A tyrosine in a loop of the archaeal large ribosomal subunit protein uL22 marks the site studied here. Around it lie a leucine, an arginine and a short stretch rich in alanine and glycine. The binder is a nanobody, with three binding loops called CDR1, CDR2 and CDR3. All structures and effects described here come from computation, and none has been measured by experiment.

The target sequence is: MARINYSVESDKDSTARAMGSELHISPKKSRELGRAIKGMRTKAARKYLEDVTALKQAVPFRRHCDSLGHKKGSMAAGRYPVKVAQEFLKILKNAESNAEYKGLEAENMYISHISAKRGRVIHGMRPRARGRATPKNTETVYVEMILKEVR

The starting nanobody is: QVQLQESGGGLVQAGGSLRLSCAASGTIYRIDVMGWYRQAPGKERELVAGISRDGDTAYADSVKGRFTISRDNAKNTVYLQMNSLKPEDTAVYYCAVLEHSYGRPFTYKEYWGQGTQVTVSS

A model of the two together, with the target as the first chain:
Amino acid sequence: MARINYSVESDKDSTARAMGSELHISPKKSRELGRAIKGMRTKAARKYLEDVTALKQAVPFRRHCDSLGHKKGSMAAGRYPVKVAQEFLKILKNAESNAEYKGLEAENMYISHISAKRGRVIHGMRPRARGRATPKNTETVYVEMILKEVR
Amino acid sequence: QVQLQESGGGLVQAGGSLRLSCAASGTIYRIDVMGWYRQAPGKERELVAGISRDGDTAYADSVKGRFTISRDNAKNTVYLQMNSLKPEDTAVYYCAVLEHSYGRPFTYKEYWGQGTQVTVSS
């Protein structure tokens, strides 16, 4: 009798996930913010995200070196992806709720996975003065977050 | 050094409007965040509104929907449009900026204005 290993099911039983689809946020800002909070405990991630929304915490962006990148010591200036942080806070809250529904302790979990991928592009036309219309393409983002119990 | 000049405060009736301005001058490298804080007597200074170089905004819950922050990067000036003012908005309003320190990652200098009184009467 062959069975799937219980350790695989235990890992699934020790995780909770949430997602956001069709989010009207920047894919690049989403990936950078996701990288900054991956691995954080839920309390720490919440604090970090709240501080970003309050303009208290700058988020490092990978391509922040100047075009010449090889000048004296890299000088990093952070950015404040407030809209992205607001969406991530909603997803984190949902993931914590899902954890509690499964009987996990949300305060004792960390972000084991977070991904931000380009979603559906919404094609449309923007009305203009004088009756002209121009193309308007609205990108969307799909975000998945997985919390895992700290052991 | 960065110097801040505030204007636009004063006395106004409840339901009225005021517009605050704050211009930054002097030796400026890069101003990343500009904003407004307020302090009522006996209370701690609190964020009212802030705006990043890229135009991202933050508002205190108590002013959201009534106050609008904006910024002119070419003039290094921040504005606060305050509508539907309430007596609870009475405070000294301070302009603040975070300037990125040249040559030091994620290091900022804080500069504060002298404050301007806003008084909202019933």

Residues are numbered sequentially along each chain, without an antibody numbering scheme. At the start, Val33 in CDR1 rests against the target's Leu55 and Tyr80. In CDR2, Ser52, Asp56 and Ala58 touch the target's Tyr80, Val82 and Leu55 respectively, and Asp54 forms a salt bridge with its Arg79. In CDR3, Pro105 and Phe106 meet the target's Ala76, with Phe106 also reaching its Pro60 and Gly78. Every mutation is in the nanobody, and each design is compared with its parent, the best design up to that point.

The first design changes Leu98 to Arg and Pro105 to Tyr, both in CDR3, and our model estimates that this boosts binding. Leu98 only grazes the target's Leu55, whereas the longer, polar arginine hydrogen-bonds to that residue's backbone and to Tyr80. The pose shifts, letting the binder's Asp32 bond to Tyr80 too, while positions 105 and 106 lose the target's Ala76. Arg98 is the likelier source of the gain, though it is not tested alone. Both mutations are carried forward.

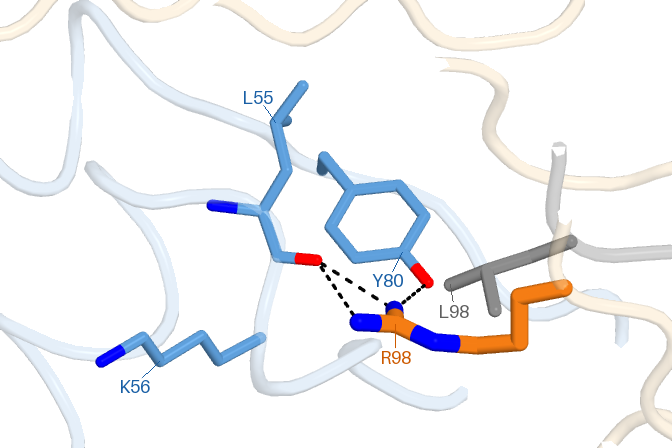
Leu98 to Arg beside the target's Leu55, Lys56 and Tyr80, with the old side chain gray, the new one orange and target residues blue. Here and below, any dashes link polar atoms that lie close in one sampled model; some don't hold up in repeat predictions, and the text doesn't count them.

For the design with Ala58 to Leu and Phe106 to Arg, predicted affinity falls. In CDR2, the small alanine fits against the target's Ala54 and Leu55; leucine keeps Ala54 but trades Leu55 for Val82. Position 106 makes only a glancing contact before and after. The larger residue at 58 may fit less well, and the parent stays.

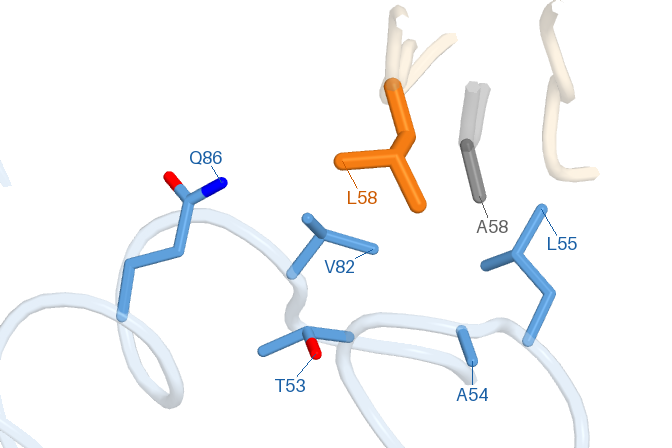
Ala58 to Leu near the target's Ala54, Leu55 and Val82.

Changing Ile51 to Tyr and Ser52 to Lys leaves the modelled hold on the target far looser. In the parent, both CDR2 residues lie lightly against the target's Leu55, and Ser52 also brushes Tyr80. The variant cannot be placed with confidence, so its contacts are unknown. One possibility is that two larger side chains crowd this close approach.

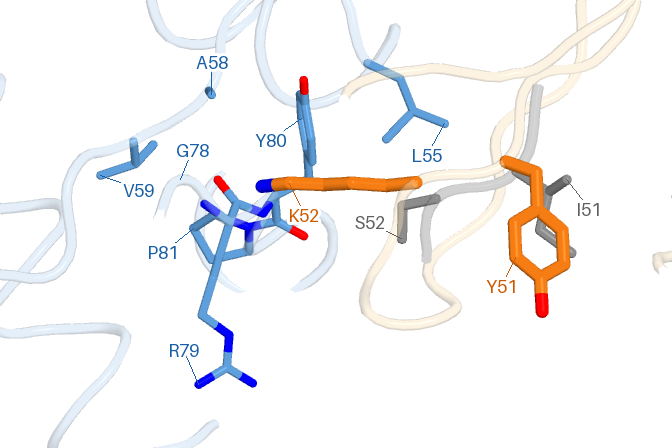
Ser52 to Lys and Ile51 to Tyr, laid onto the parent's pose near the target's Leu55, Arg79 and Tyr80.

Asp32 to Gly, Arg98 to Glu and Tyr102 to Gly are together predicted to reduce affinity sharply. No reliable pose emerges. The glycines remove side chains that meet the target's Tyr80 and Ala77, and glutamate cannot donate the hydrogen bonds that arginine offers to a backbone carbonyl. Any of these losses could contribute.

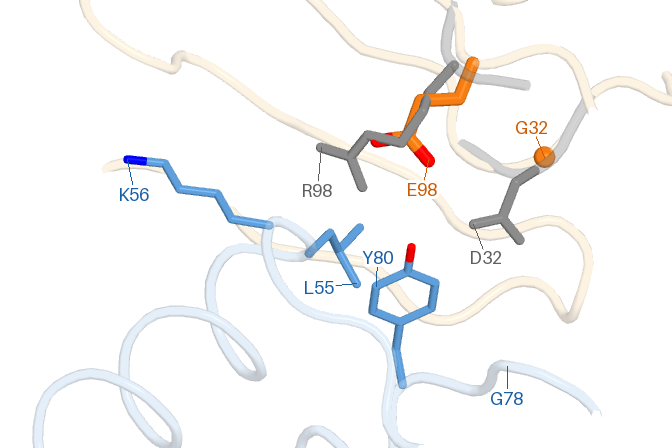
Arg98 to Glu and Asp32 to Gly, laid onto the parent's pose by the target's Leu55 and Tyr80.

Pairing Val33 to Ala with Ser52 to Pro probably impairs binding severely. Val33 supplies nonpolar surface against the target's Leu55 and Tyr80, and alanine has less to offer. Proline may also distort the CDR2 backbone beside the same two residues. With no dependable pose, both explanations remain conjecture.

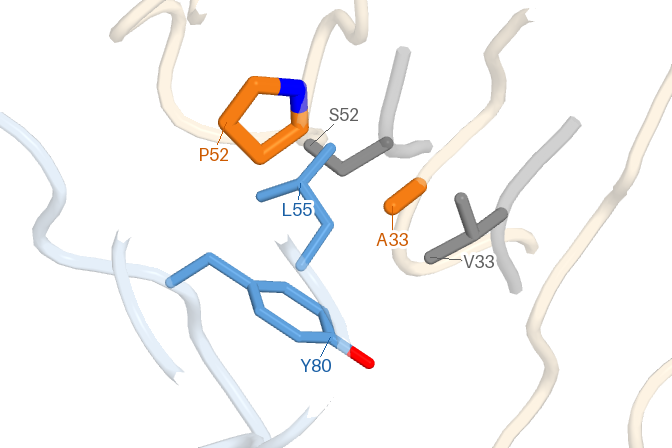
Val33 to Ala and Ser52 to Pro with the target's Leu55 and Tyr80.

The combination of Ser52 to Gly, Tyr102 to Asn and Gly103 to Ala seems to hurt predicted binding greatly. Position 52 loses its light touch on the target's Leu55 and Tyr80, and Asn102 does not replace the aromatic ring's packing on Ala77. Ala103 skims the target's Met75 instead of Ala76, and the bond from Asp32 to Tyr80 disappears. The interface thins in several places at once.

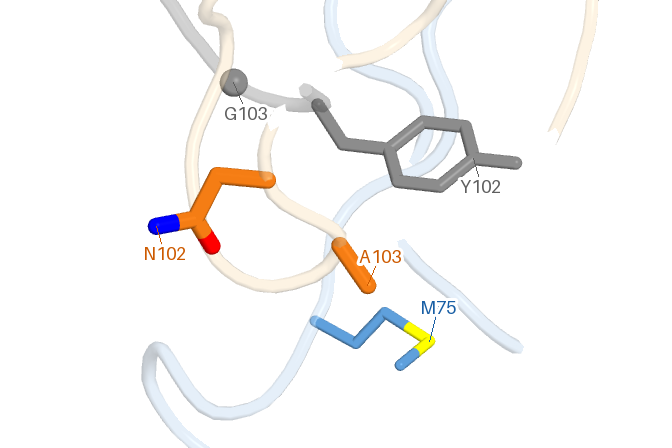
Gly103 to Ala and Tyr102 to Asn near the target's Met75, with the parent laid onto the new pose.

With Asp54 to Glu, His100 to Arg and Thr107 to Asp, our model estimates that binding strengthens. The mutated residues do little directly: Glu54 gives up the salt bridge to the target's Arg79, Arg100 just reaches its Ala77 and Gly78, and position 107 still has no steady contact. Asp32 also loses its bond to Tyr80.

The gains lie elsewhere in CDR3. Ser101 forms a backbone-to-backbone hydrogen bond with the target's Gly78, Tyr102 adds packing on Met75, and Tyr108 bonds to the backbone of the target's Ala58. Small target residues leave their main chain accessible, and the mutations may help the loop settle against it. All three are kept in the new parent.

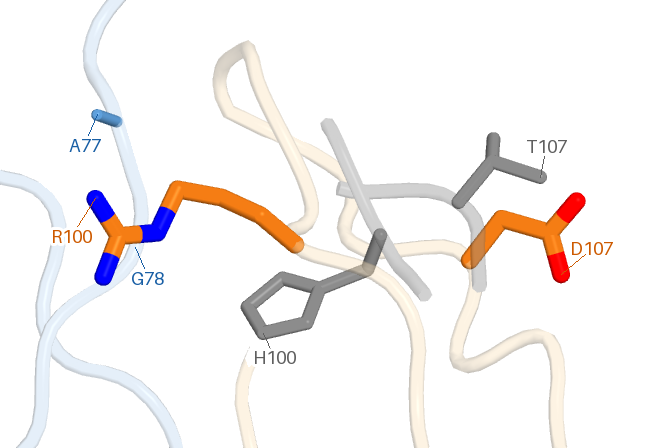
His100 to Arg and Thr107 to Asp with the target's Ala77 and Gly78, the previous parent laid onto the new pose.

For the variant carrying Gly50 to Ser, Ser52 to Arg and Arg100 to Thr, predicted affinity drops steeply. All three positions touch the target only lightly in the parent, with 50 and 52 next to its Leu55, yet the variant has no convincing pose. Lysine, proline, glycine and arginine at 52 have now each accompanied a large loss. This suggests that serine suits the local shape, although other mutations are always present.

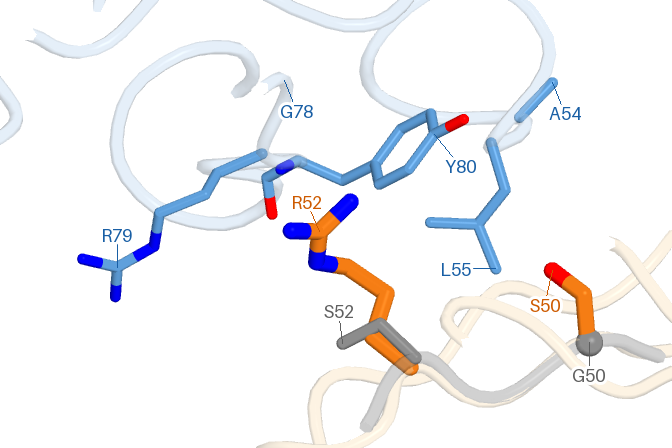
Ser52 to Arg and Gly50 to Ser, laid onto the parent's pose near the target's Leu55, Arg79 and Tyr80.

Asp56 to Tyr, Arg100 to Leu and Tyr102 to Ile make the computed grip much weaker. The binding position becomes uncertain. A bulky ring replaces the short aspartate that lies against the target's Val82, while branched isoleucine replaces the flat ring covering Met75 and Ala77. Added hydrophobicity apparently does not compensate for a change of shape.

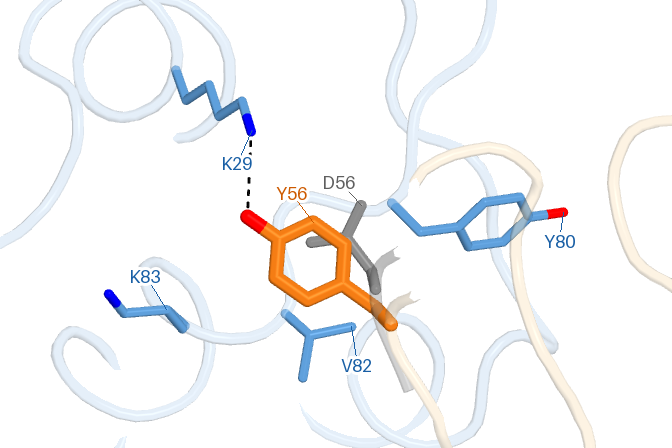
Asp56 to Tyr among the target's Lys29, Tyr80, Val82 and Lys83.

Glu54 to Asp, Arg98 to Leu and Tyr108 to Arg are predicted to lower affinity greatly. Asp54 restores the salt bridge to the target's Arg79. Leu98 loses the hydrogen bonds to Leu55 and Tyr80, but Arg108 takes up both partners and adds the backbone of Lys56. In exchange, position 108 leaves the target's Ala58 and Phe106 leaves its Pro60. Where the bonds come from may matter, since supplying them from 108 coincides with lost CDR3 packing.

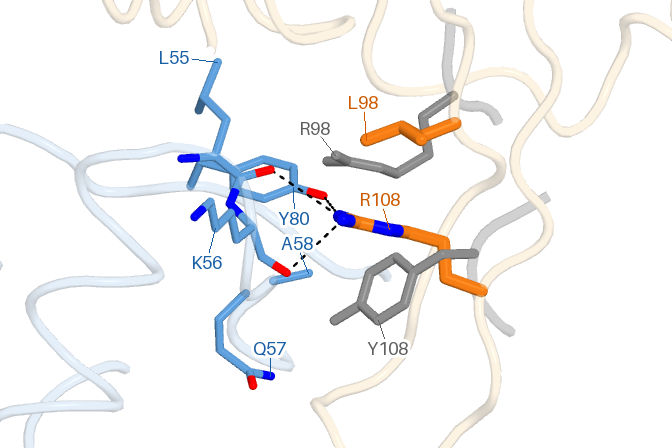
Tyr108 to Arg and Arg98 to Leu beside the target's Leu55, Lys56, Ala58 and Tyr80.

The set Glu54 to Gln, Thr57 to Glu and Arg100 to Met probably weakens binding. Neutral Gln54 packs against the target's Arg79, while positions 57 and 100 remain marginal. Asp32 and Ser52 gain contact with the target's Tyr80, but Asp56 loses Val82 and Tyr108 no longer packs on the target's Ala58. These losses may outweigh the gains.

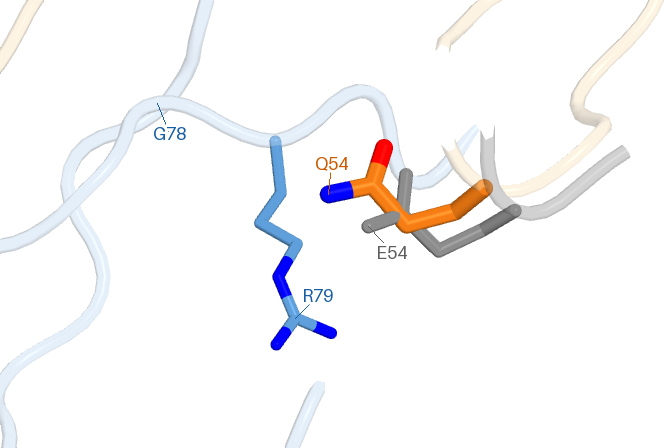
Glu54 to Gln near the target's Gly78 and Arg79.

Introducing Gly50 to Ala, Phe106 to Leu and Tyr108 to Asn appears to hurt modelled binding. Ala50 packs on the target's Leu55, and Leu106 keeps the phenylalanine's partners, the target's Ala58, Val59, Pro60 and Gly78. The clearest loss is at 108, where the shorter asparagine neither packs on the target's Ala58 nor bonds to its backbone. Tyrosine can do both, which plausibly explains the difference.

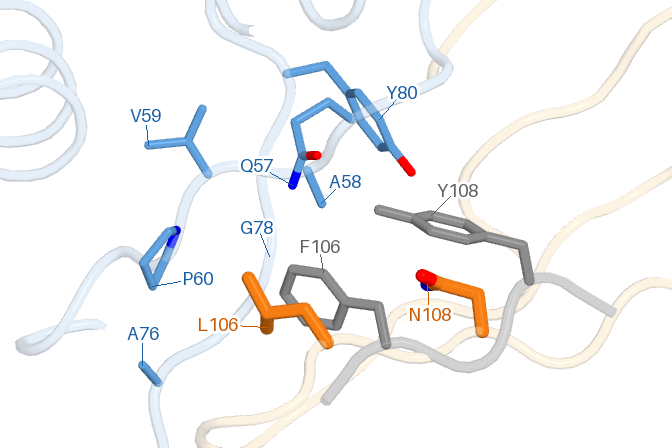
Phe106 to Leu and Tyr108 to Asn with the target's Ala58, Val59, Pro60, Gly78 and Tyr80.

For Arg98 to Glu, Gly103 to Asp and Tyr108 to Thr, our model estimates greatly diminished binding. It finds no trustworthy pose. In the parent, these residues hydrogen-bond to the target's backbone at Leu55, Ala76 and Ala58 respectively, so the design likely disturbs CDR3 at both ends and in the middle.

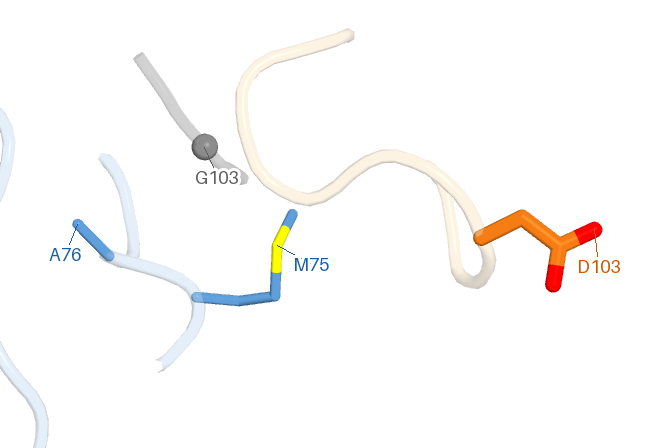
Gly103 to Asp, laid onto the parent's pose next to the target's Met75 and Ala76.

When Gly103 to Pro is paired with Arg104 to Tyr, predicted affinity declines. Both new residues pack on the target's Met75, but position 103 loses its backbone bond to Ala76. Ser101 also loses its bond to the target's Gly78, and Tyr102 leaves Met75 and Ala77. Proline is rigid and lacks an amide hydrogen, so it may prevent the backbone pairing that glycine allows.

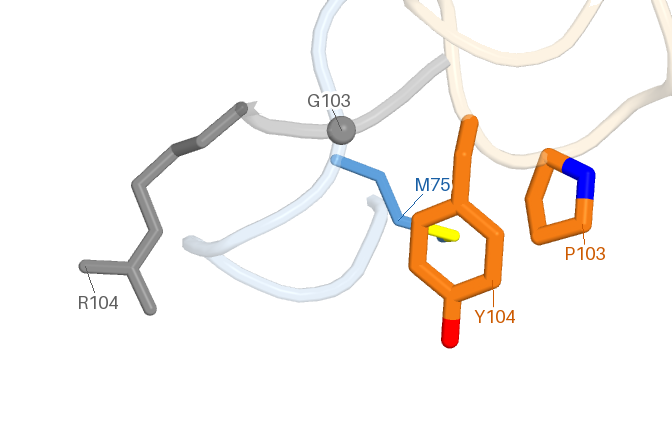
Gly103 to Pro and Arg104 to Tyr at the target's Met75, with the parent laid onto the new pose.

Asp56 to Tyr, Phe106 to His and Tyr108 to Leu leave the predicted hold far looser. Again the pose is unresolved. Histidine brings polarity to the nonpolar patch around the target's Val59 and Pro60, and leucine lacks a hydroxyl to offer the backbone of the target's Ala58. Tyrosine at 56 appears in a second large loss, though not by itself.

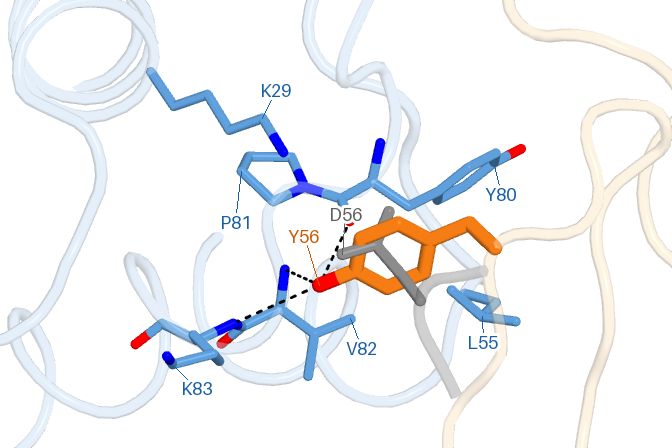
Asp56 to Tyr near the target's Lys29, Leu55, Tyr80 and Val82.

Gly50 to Ser, Arg98 to Lys and Tyr102 to Phe are expected to reduce affinity drastically. Although the substitutions are conservative, no credible pose remains. Lysine keeps the charge but lacks the broad guanidinium group that may let Arg98 bridge the target's Leu55 and Tyr80. The added side chain at 50 or the missing hydroxyl at 102 could also be responsible.

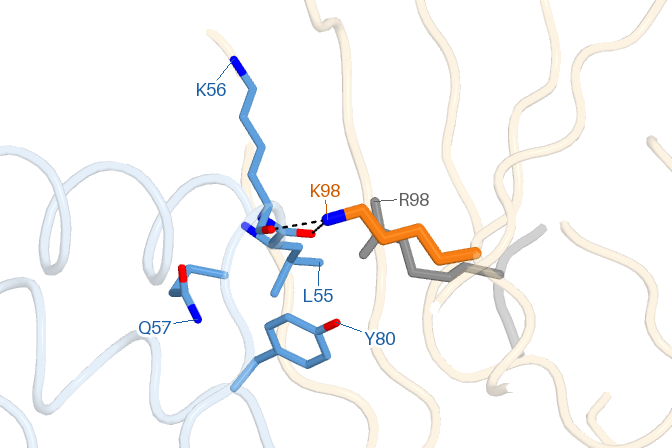
Arg98 to Lys beside the target's Leu55, Lys56 and Tyr80.

Ala58 to Ser with Gly103 to Pro probably impairs binding. Ser58 keeps its packing on the target's Ala54 and Leu55 and adds a hydrogen bond to the backbone of Thr53. However, the pose shifts, and CDR3 again loses its backbone bonds to the target's Ala76 and Gly78. The repeated pattern points toward proline as the more likely cause.

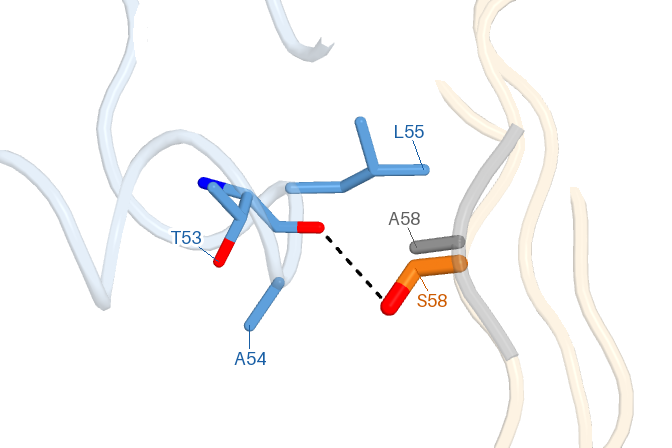
Ala58 to Ser with the target's Thr53, Ala54 and Leu55.

The change of Tyr29 to Arg in CDR1 and Arg104 to Tyr in CDR3 seems to hurt predicted binding. Neither position holds a steady contact before or after, so direct contacts do not explain the result. The pose shifts, with Asp32 and Arg100 bonding to the target's Tyr80, while the backbone bonds to its Ala76 and Gly78 vanish. Residues off the interface may influence how the loops sit.

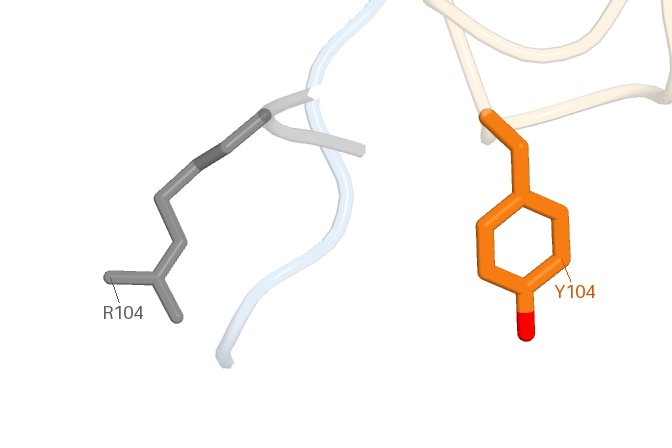
Arg104 to Tyr, with the parent laid onto the new pose and no target residue close enough to draw.

The best design overall is the seventh, which carries Asp54 to Glu, Leu98 to Arg, His100 to Arg, Pro105 to Tyr and Thr107 to Asp. It is predicted to bind far better than the starting nanobody, with moderate confidence in the modelled interface.

Its sequence is: QVQLQESGGGLVQAGGSLRLSCAASGTIYRIDVMGWYRQAPGKERELVAGISREGDTAYADSVKGRFTISRDNAKNTVYLQMNSLKPEDTAVYYCAVRERSYGRYFDYKEYWGQGTQVTVSS

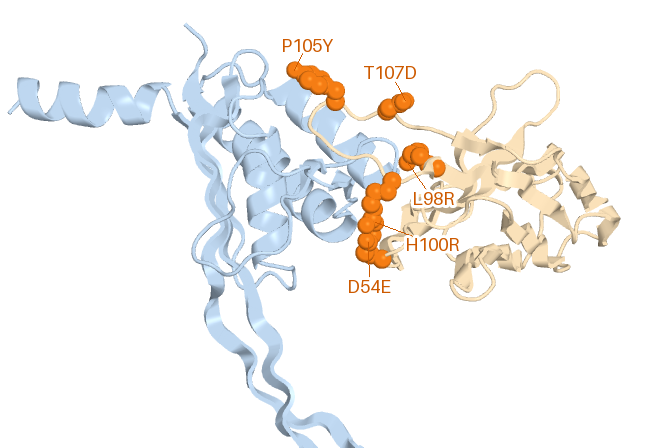
The final complex, with the target pale blue, the binder pale orange and the side chains that differ from the start shown as orange spheres.

For this target, the predictions favor a CDR3 that engages exposed backbone. Arginine at 98 links the target's Leu55 backbone and Tyr80, while Ser101 and a flexible Gly103 pair with its Gly78 and Ala76. Around these bonds, the favored side chains are tyrosine at 102 against Met75 and Ala77, a large nonpolar residue at 106 against Val59 and Pro60, and tyrosine at 108 to pack on and bond to the target's Ala58. The other loops contribute compact residues: Val33 against the target's Tyr80, Asp56 against Val82, and the binder's Ala58 against Ala54 and Leu55.

The predictions disfavor replacing Ser52 or Arg98, adding bulk at 50, 56 or 58, and placing proline at 103, although each judgment rests on combined mutations. A salt bridge to the target's Arg79 and extra bonds to its Tyr80 appear dispensable, and not worth the loss of close contact along CDR3.